# Designing a minibinder against a DPANN-group asparaginase

The target, an asparaginase from the DPANN group: MAIRIFVTGGTIDSVDYKSEEEAPKDASSAIPKLLRDARVSVECNVDVVFFKDSRFVNNSDRGILLQKCRECKEERIVVTHGSITMADTAAHLGNAKLEKTVVLMGAITPAKKENSDAQFNIGFAIAAVQFLPKGVYIAMNGRVFAWNNVRKNIKTGYFEETK

The starting binder, 88 residues long: DFEIIYDDKSSEELKKLIEEGKLKVEGIIKEYQYVAIIDLETGERINMSKEENEDDDYIIVEYDEEKDELKVILKYKGKKYKFRIKEK

The two are predicted to dock like this:
């Protein structure tokens, strides 16, 4: 079963406020190289949907992503996304009740940097999307959260359950 | 913790919206220049933007290095509010 990877930006692709470099202007993603370097053998189809710091992702953007999720043939979807508003995007997709497994993920350190967490997080998300039941999830920092039981704690910077 | 600084005429109307429970500043991350504001009538966050636009509500945030404060422009239901936020 092939996996669809929708790229939306965020730190994993150097699209955040901490990057002293501008994001690639052609929206070229580091994700394909990350997959090759890790020797990923499951078929992954990568598509850039938008290329934003998640602070600036809006509901129009989320609607575009949702439509892409509905239209693609794959039932296993990984979304790369900046962490600050990832939970808002997860809720947008979760409320749509897709008959698919969607896993949102990102990184704290850009994929192009040494000692980036991107390699771990993409591997974690690829595993999660293959074994989780249909639904929408965040997979970050070795933990999995359902879309309706997650927030990013603004003070600590960690994802946590809301209960 | 943070403090909202109401320092112009438009911010008096904003203060009323907050006191009446229509808007809430949920939190800030000064390091990321991020401000979370929730429309309590809809339960939705107001999106941040890099630039103004006529069609949407938005939040624009700039860091004031001299005062160590965030300068915020909020557009909400067709009105603009300017205020500052200081991290305690």
């Amino acid at each position: 079963m092939a996996i669809r990877i929708f790229v939306t930006g965020g730190t994993i692709d150097s699209v955040d406020y901490k990057s002293e470099e501008e994001a690639p202007k052609d929206a070229s993603s580091a994700i394909p190289k990350l997959l090759r370097d890790a020797r990923v053998s499951v078929e992954c189809n990568v598509d850039v949907v938008f290329f934003k710091d998640s602070r600036f992702v809006n509901n129009s953007d989320r609607g575009i992503l949702l439509q892409k999720c509905r239209e693609c043939k794959e039932e296993r979807i990984v979304v790369t996304h900046g962490s600050i508003t990832m939970a808002d995007t997860a809720a947008h997709l979760g409320n749509a009740k897709l008959e698919k497994t969607v896993v949102l993920m990102g990184a704290i350190t850009p994929a192009k940097k040494e000692n980036s967490d991107a390699q771990f997080n993409i591997g974690f998300a690829i595993a999660a999307v293959q074994f989780l039941p249909k639904g929408v999830y965040i997979a970050m920092n070795g933990r999995v959260f359902a879309w309706n039981n997650v927030r990013k704690n603004i003070k600590t910077g960690y994802f946590e359950e809301t209960k | 913790d943070f403090e909202i600084i109401y320092d112009d005429k438009s911010s008096e109307e904003l203060k009323k919206l907050i006191e009446e429970g229509k808007l809430k500043v949920e939190g800030i991350i000064k390091e990321y220049q991020y401000v979370a504001i929730i429309d309590l009538e809809t339960g939705e966050r107001i999106n941040m933007s890099k630039e103004e636009n006529e069609d949407d509500d938005y939040i624009i945030v700039e860091y004031d290095e001299e005062k160590d404060e965030l300068k915020v422009i909020l557009k909400y239901k067709g009105k603009k509010y300017k205020f500052r936020i200081k991290e305690k």

At the outset, binder Tyr32 and Tyr34 rest against target Ile84, while binder Tyr34, Met48 and Lys50 between them cover target Arg55 and Phe56 on a helix. Binder Arg45 forms a salt bridge with target Asp88. All structures and outcomes here are computed predictions, not measurements.

Each mutant is made from, and compared with, the current lead, the best design so far. Residues belong to the binder unless marked as the target's.

## Strand 4 and its neighbours

How does changing aspartate 1 to histidine and arginine 45 to lysine alter recognition of the target?

Prediction: Recognition improves, and this mutant becomes the current lead. Lys45, on strand 4, keeps the salt bridge to target Asp88 and also packs against it, although Tyr32 loses contact with target Lys18. Position 1 only grazes the target, so a better fit of the shorter lysine is the likelier cause.

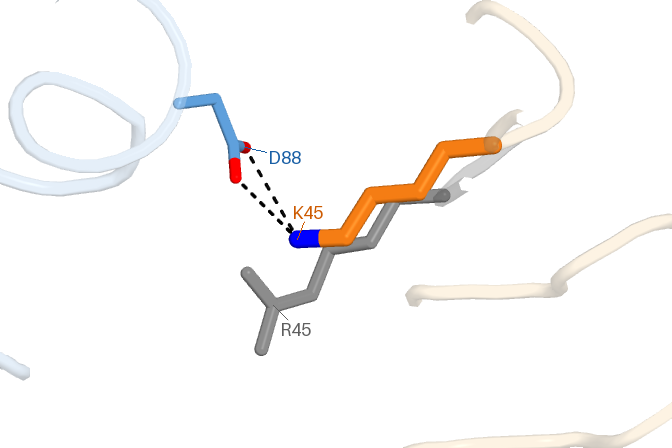
Arginine 45 to lysine beside target Asp88, with the old side chain gray, the new one orange and the target blue. Dashes in these pictures mark polar contacts in a single prediction; the text follows the consensus of the predictions, so the two can differ.

Would you expect isoleucine 28 to methionine and lysine 45 to phenylalanine to destabilise the complex?

Prediction: Yes, probably severely, so the lead stays. No reliable bound arrangement emerges. Ile28 was marginal to the interface, whereas Lys45 paired with target Asp88, a charge that phenylalanine cannot balance.

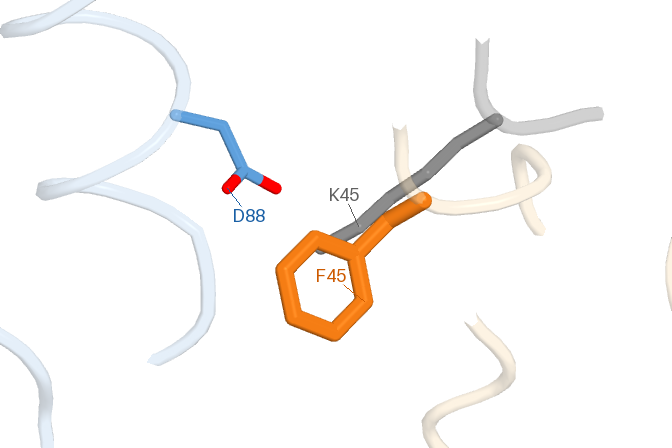
Lysine 45 to phenylalanine, with target Asp88.

Do glutamate 31 to asparagine, glutamate 44 to aspartate and methionine 48 to phenylalanine together strengthen, weaken or preserve binding?

Prediction: They weaken it, by this estimate, and are dropped. Phe48 still lies against target Arg55 and Phe56, but neighbouring Asn47 loses its packing with target Asn58. Positions 31 and 44 remain peripheral, so the rigid ring may suit this loop less well than flexible methionine.

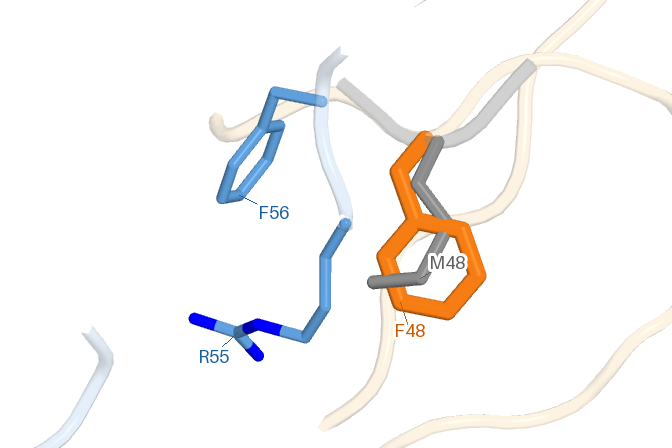
Methionine 48 to phenylalanine, with target Arg55 and Phe56.

## Around target Arg55 and Phe56

How would binding shift with tyrosine 32 to isoleucine, glutamine 33 to arginine and serine 49 to valine?

Prediction: It would probably strengthen, and all three changes carry forward. Ile32 meets target Tyr17 and Ile84 as the lead's tyrosine did, and positions 32 and 33 keep their backbone hydrogen bonds to target Arg55. Position 49 still only brushes target Phe56. These unchanged contacts do not explain the gain.

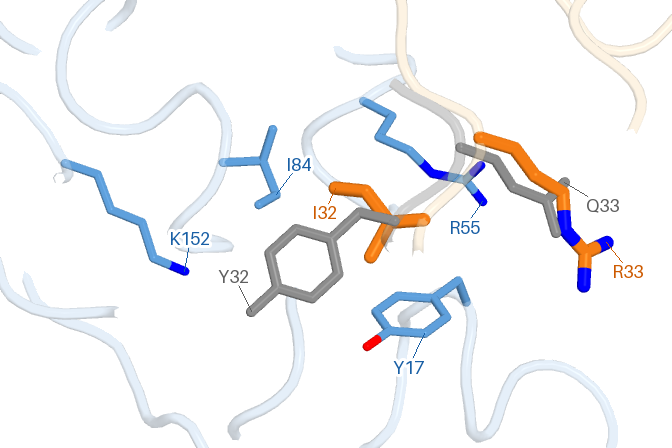
Tyrosine 32 to isoleucine and glutamine 33 to arginine, with target Tyr17, Arg55, Ile84 and Lys152.

Does binding get worse or better with arginine 33 to valine, lysine 45 to leucine and methionine 48 to isoleucine?

Prediction: Far worse, most likely, and the lead stands. The binder cannot be placed with confidence. Leucine cannot form the salt bridge to target Asp88, and branched isoleucine may fit poorly against target Arg55 and Phe56, but no single change is isolated.

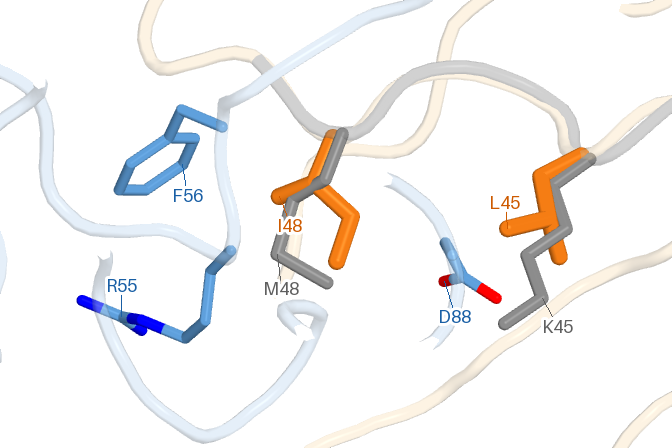
Methionine 48 to isoleucine and lysine 45 to leucine, laid onto the earlier pose, with target Arg55, Phe56 and Asp88.

How do valine 49 to lysine and lysine 50 to isoleucine affect recognition?

Prediction: Recognition worsens, and neither is kept. Ile50 still contacts target Phe56 but loses the salt bridge that the lead's Lys50 makes to target Glu20. Target Arg55 also loses its hydrogen bond with Arg33 and its packing with Met48, suggesting a disturbance beyond the two changed positions.

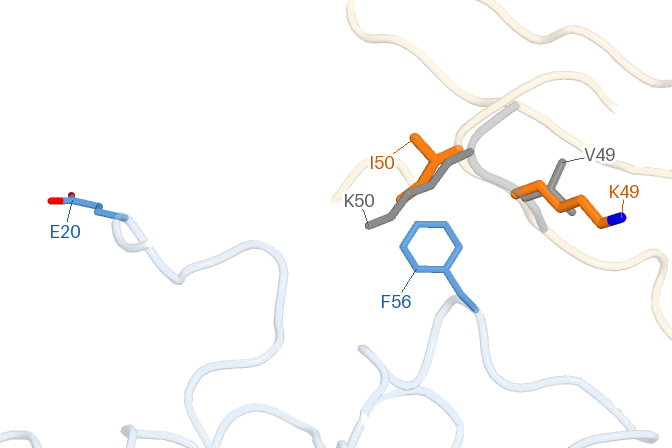
Lysine 50 to isoleucine and valine 49 to lysine, with target Glu20 and Phe56.

Would glutamate 31 to aspartate, isoleucine 32 to leucine and tyrosine 34 to phenylalanine destabilise the complex?

Prediction: Yes, they likely would, so the lead is unchanged. Leu32 and Phe34 keep their predecessors' partners, and Asp31 even gains a backbone hydrogen bond to target Tyr17. The contacts leave the decline unexplained.

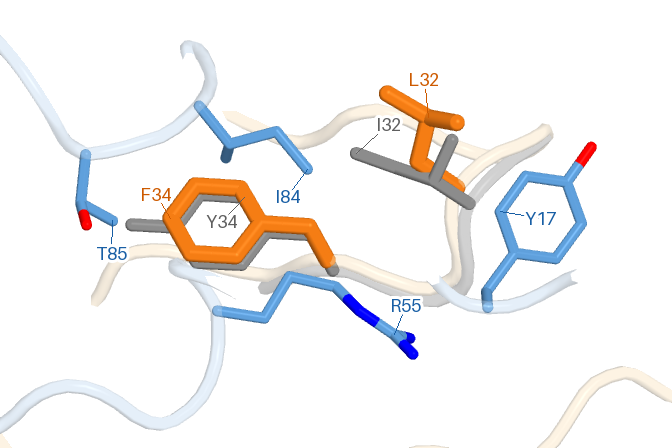
Isoleucine 32 to leucine and tyrosine 34 to phenylalanine, with target Tyr17, Arg55, Ile84 and Thr85.

What is your best estimate of binding after arginine 33 to glycine and lysine 50 to aspartate?

Prediction: It weakens greatly, and the mutant is set aside. No convincing complex is found. Glycine may loosen strand 3 where its backbone bonds to target Arg55, while aspartate would bring a negative charge toward target Glu20.

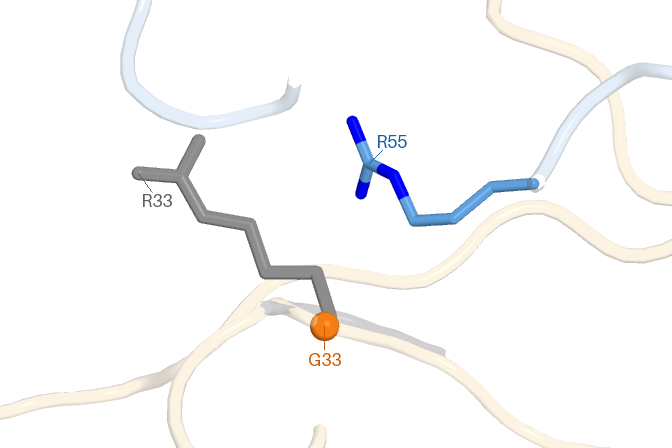
Arginine 33 to glycine, with target Arg55.

How would binding shift if the binder took on tyrosine 34 to tryptophan and lysine 50 to arginine?

Prediction: It would likely weaken, leaving the lead in place. Trp34 keeps target Arg55 and Ile84 but loses target Thr85. Arg50 gives up the bridge to target Glu20 and puts its positive charge near target Arg55. Either effect could outweigh the packing that Ile32 gains with that same target arginine.

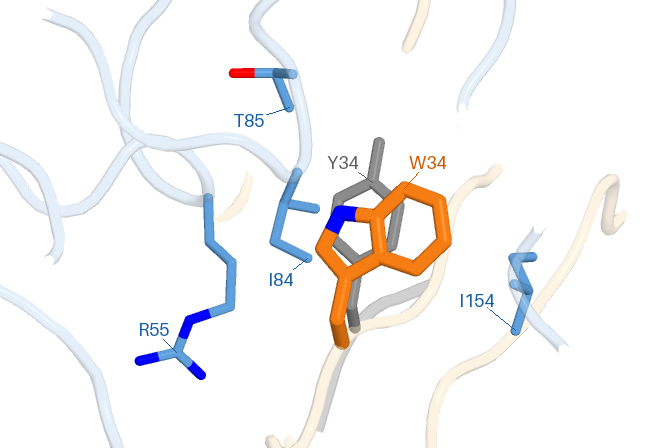
Tyrosine 34 to tryptophan, with target Arg55, Ile84, Thr85 and Ile154.

Is binding worse or better with glutamate 31 to valine, arginine 33 to lysine and lysine 50 to glutamine?

Prediction: Much worse, most likely, and none is retained. Neutral Gln50 stays against target Phe56 but cannot form a salt bridge with target Glu20. Lys33 loses the backbone hydrogen bond to target Arg55, although Ile32 gains packing there. Both polar losses may contribute.

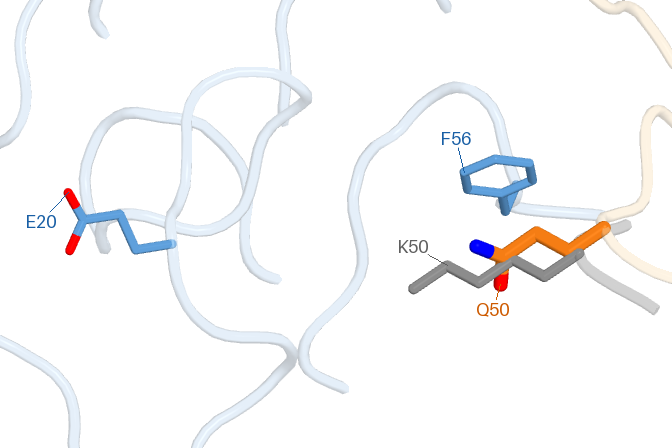
Lysine 50 to glutamine, with target Glu20 and Phe56.

## Strands 3 and 4 and the adjoining loops

How does recognition respond to glutamate 44 to tyrosine and lysine 45 to tyrosine?

Prediction: It worsens sharply, and the lead holds. The mutant has no dependable position on the target. Glu44 scarcely reached target Asn59, so losing the charge opposite target Asp88 is the more plausible cause.

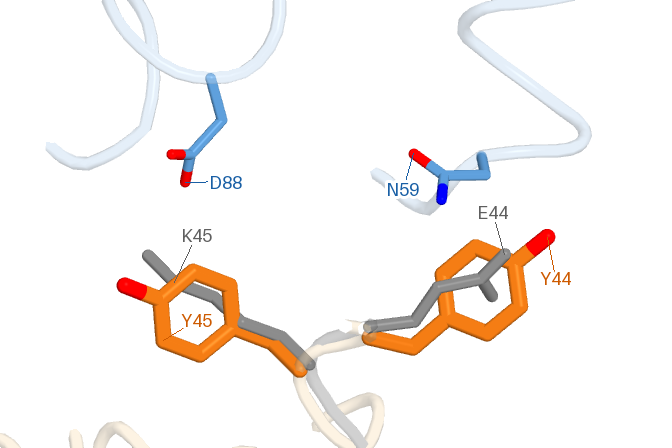
Lysine 45 to tyrosine and glutamate 44 to tyrosine, laid onto the earlier pose, with target Asn59 and Asp88.

Would you expect isoleucine 32 to valine, lysine 45 to arginine and asparagine 47 to glutamine to destabilise the complex?

Prediction: Yes, the complex is likely destabilised, and the changes are discarded. The smaller Val32 loses target Tyr17, while Arg45 keeps its salt bridge. Gln47 gains hydrogen bonds to the backbone of target Arg55 and Val57 and packs against target Asn58, so added contacts do not guarantee a better design.

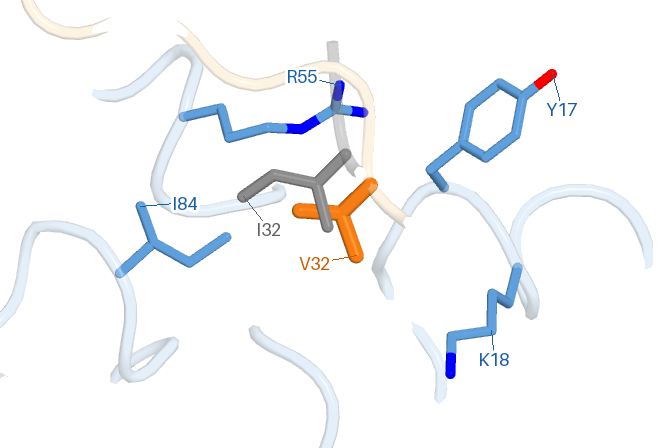
Isoleucine 32 to valine, with target Tyr17, Lys18, Arg55 and Ile84.

Do glutamate 44 to methionine and lysine 45 to arginine strengthen, weaken or preserve binding?

Prediction: They weaken it greatly, by this estimate, and the lead remains. Position 44 still hardly meets target Asn59, and Arg45 still bridges to target Asp88. The contacts do not account for so large a loss.

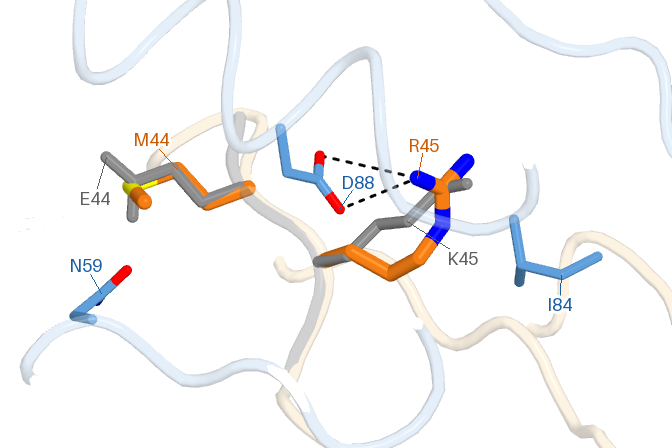
Lysine 45 to arginine and glutamate 44 to methionine, with the old binder laid onto the new pose beside target Asn59, Ile84 and Asp88.

Which way would binding move with tyrosine 34 to glutamate, asparagine 47 to serine and lysine 50 to asparagine?

Prediction: It would probably become far weaker, so nothing carries forward. The bound geometry is uncertain. The mutant lacks both the ring that covered target Arg55, Ile84 and Thr85 and the charge that paired with target Glu20, and either loss could matter.

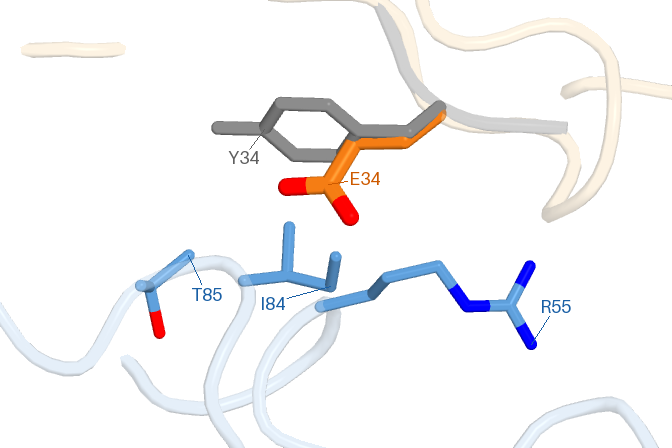
Tyrosine 34 to glutamate, laid onto the earlier pose, with target Arg55, Ile84 and Thr85.

Does binding get worse or better with isoleucine 29 to leucine, methionine 48 to threonine and valine 49 to isoleucine?

Prediction: Far worse, most likely, and the lead is kept. No trustworthy complex is available to inspect. Short, polar threonine may fail to span target Arg55 and Phe56 as methionine does, though the other changes could share the blame.

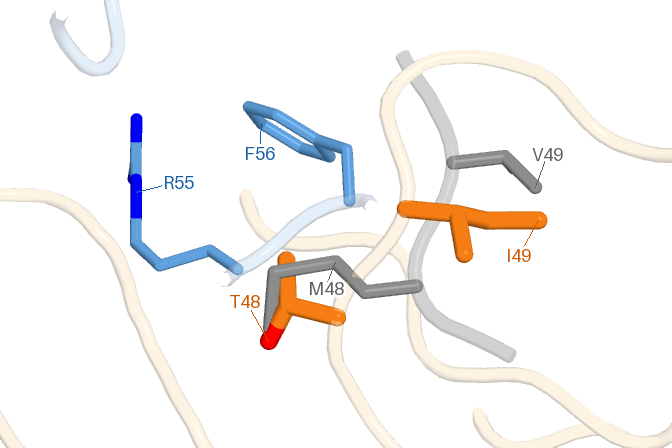
Methionine 48 to threonine and valine 49 to isoleucine, with target Arg55 and Phe56.

## The loop facing target Tyr17 and Ile84

How do isoleucine 29 to aspartate, isoleucine 32 to arginine and arginine 33 to valine alter recognition?

Prediction: Recognition improves, making this the current lead. Asp29 still lies against target Ile154, and Val33 keeps the hydrogen bond to target Arg55, which uses the binder's backbone. Arg32 retains isoleucine's contacts but comes close to the like charge of target Lys152. The contacts offer no clear reason for the improvement.

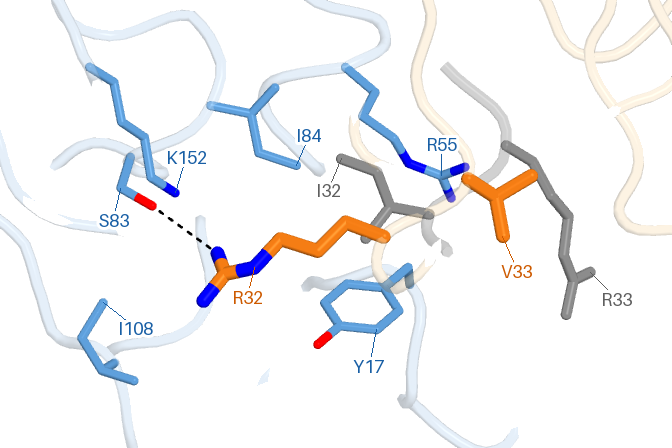
Isoleucine 32 to arginine and arginine 33 to valine, with target Tyr17, Arg55, Ile84 and Lys152.

Would histidine 1 to aspartate, arginine 32 to glutamate and lysine 45 to arginine destabilise the complex?

Prediction: Yes, most likely, so the lead stays. Glu32 removes the like-charge pairing with target Lys152 but loses packing with target Tyr17. Arg45 keeps its contacts with target Asp88, and Asp1 only skims target Lys155. The lost packing or the return to arginine at 45 may be responsible.

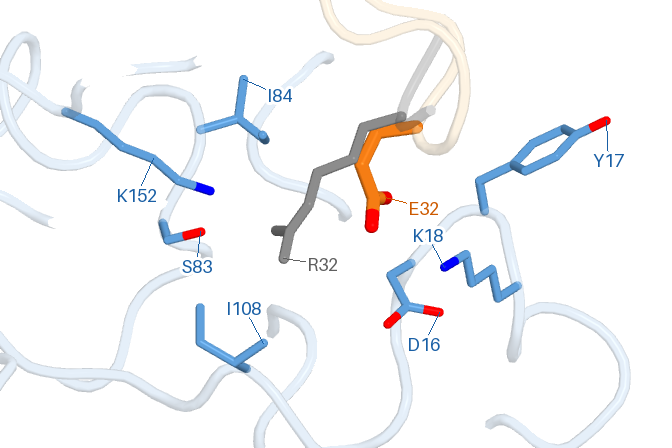
Arginine 32 to glutamate, with target Asp16, Tyr17, Lys18, Ile84 and Lys152.

By your best estimate, do histidine 1 to aspartate and arginine 32 to tyrosine strengthen, weaken or preserve binding?

Prediction: They strengthen it, and both are kept. Tyr32 trades target Tyr17 for target Asp16 and Lys18, keeps target Ile84 and Arg55, and removes the positive charge near target Lys152. Glu31 also gains packing and a salt bridge with target Lys18. Position 1 makes no lasting contact, so the tyrosine is the likelier contributor.

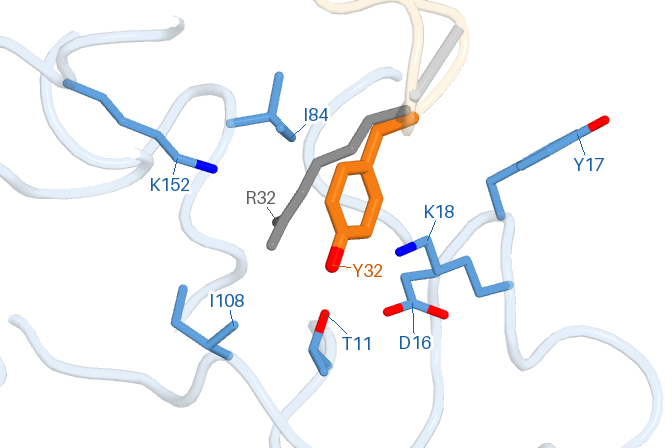
Arginine 32 to tyrosine, with target Asp16, Tyr17, Lys18, Ile84 and Lys152.

## The whole interface

This last mutant is the best design overall: DFEIIYDDKSSEELKKLIEEGKLKVEGIDKEYVYVAIIDLETGEKINMVKEENEDDDYIIVEYDEEKDELKVILKYKGKKYKFRIKEK

Its interface is confidently modelled and predicted to be far better than the starting one. The net changes are isoleucine 29 to aspartate, glutamine 33 to valine, arginine 45 to lysine and serine 49 to valine.

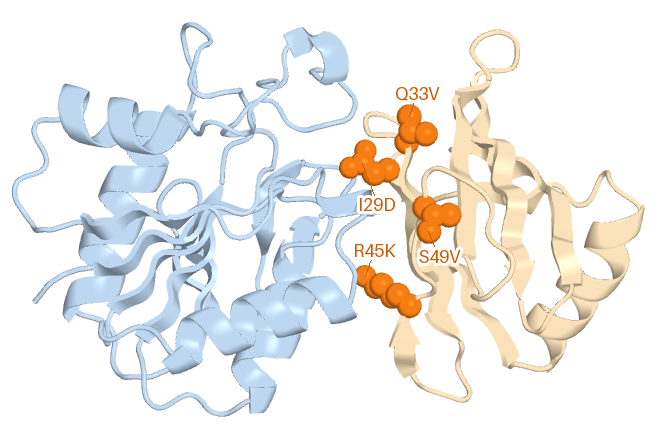
The final complex, with the target pale blue, the binder pale orange and side chains that differ from the start as orange spheres.

The predictions favor tyrosines at 32 and 34 against target Ile84, backbone hydrogen bonds from 32 and 33 to target Arg55, and Glu31 opposite target Lys18. They favor flexible Met48 across target Arg55 and Phe56, and Lys50 against target Phe56, although its bridge to target Glu20 is absent from the final model. Opposite target Asp88 they favor Lys45, since every mutant replacing it fares worse, even with arginine. Position 29 accepts isoleucine or aspartate against target Ile154.

Because the changes come in groups, the cautions are inferences. The predictions favor avoiding uncharged residues at 45, neutral or acidic ones at 50, branched or aromatic ones at 48, glycine at 33, and replacement of the tyrosine at 34.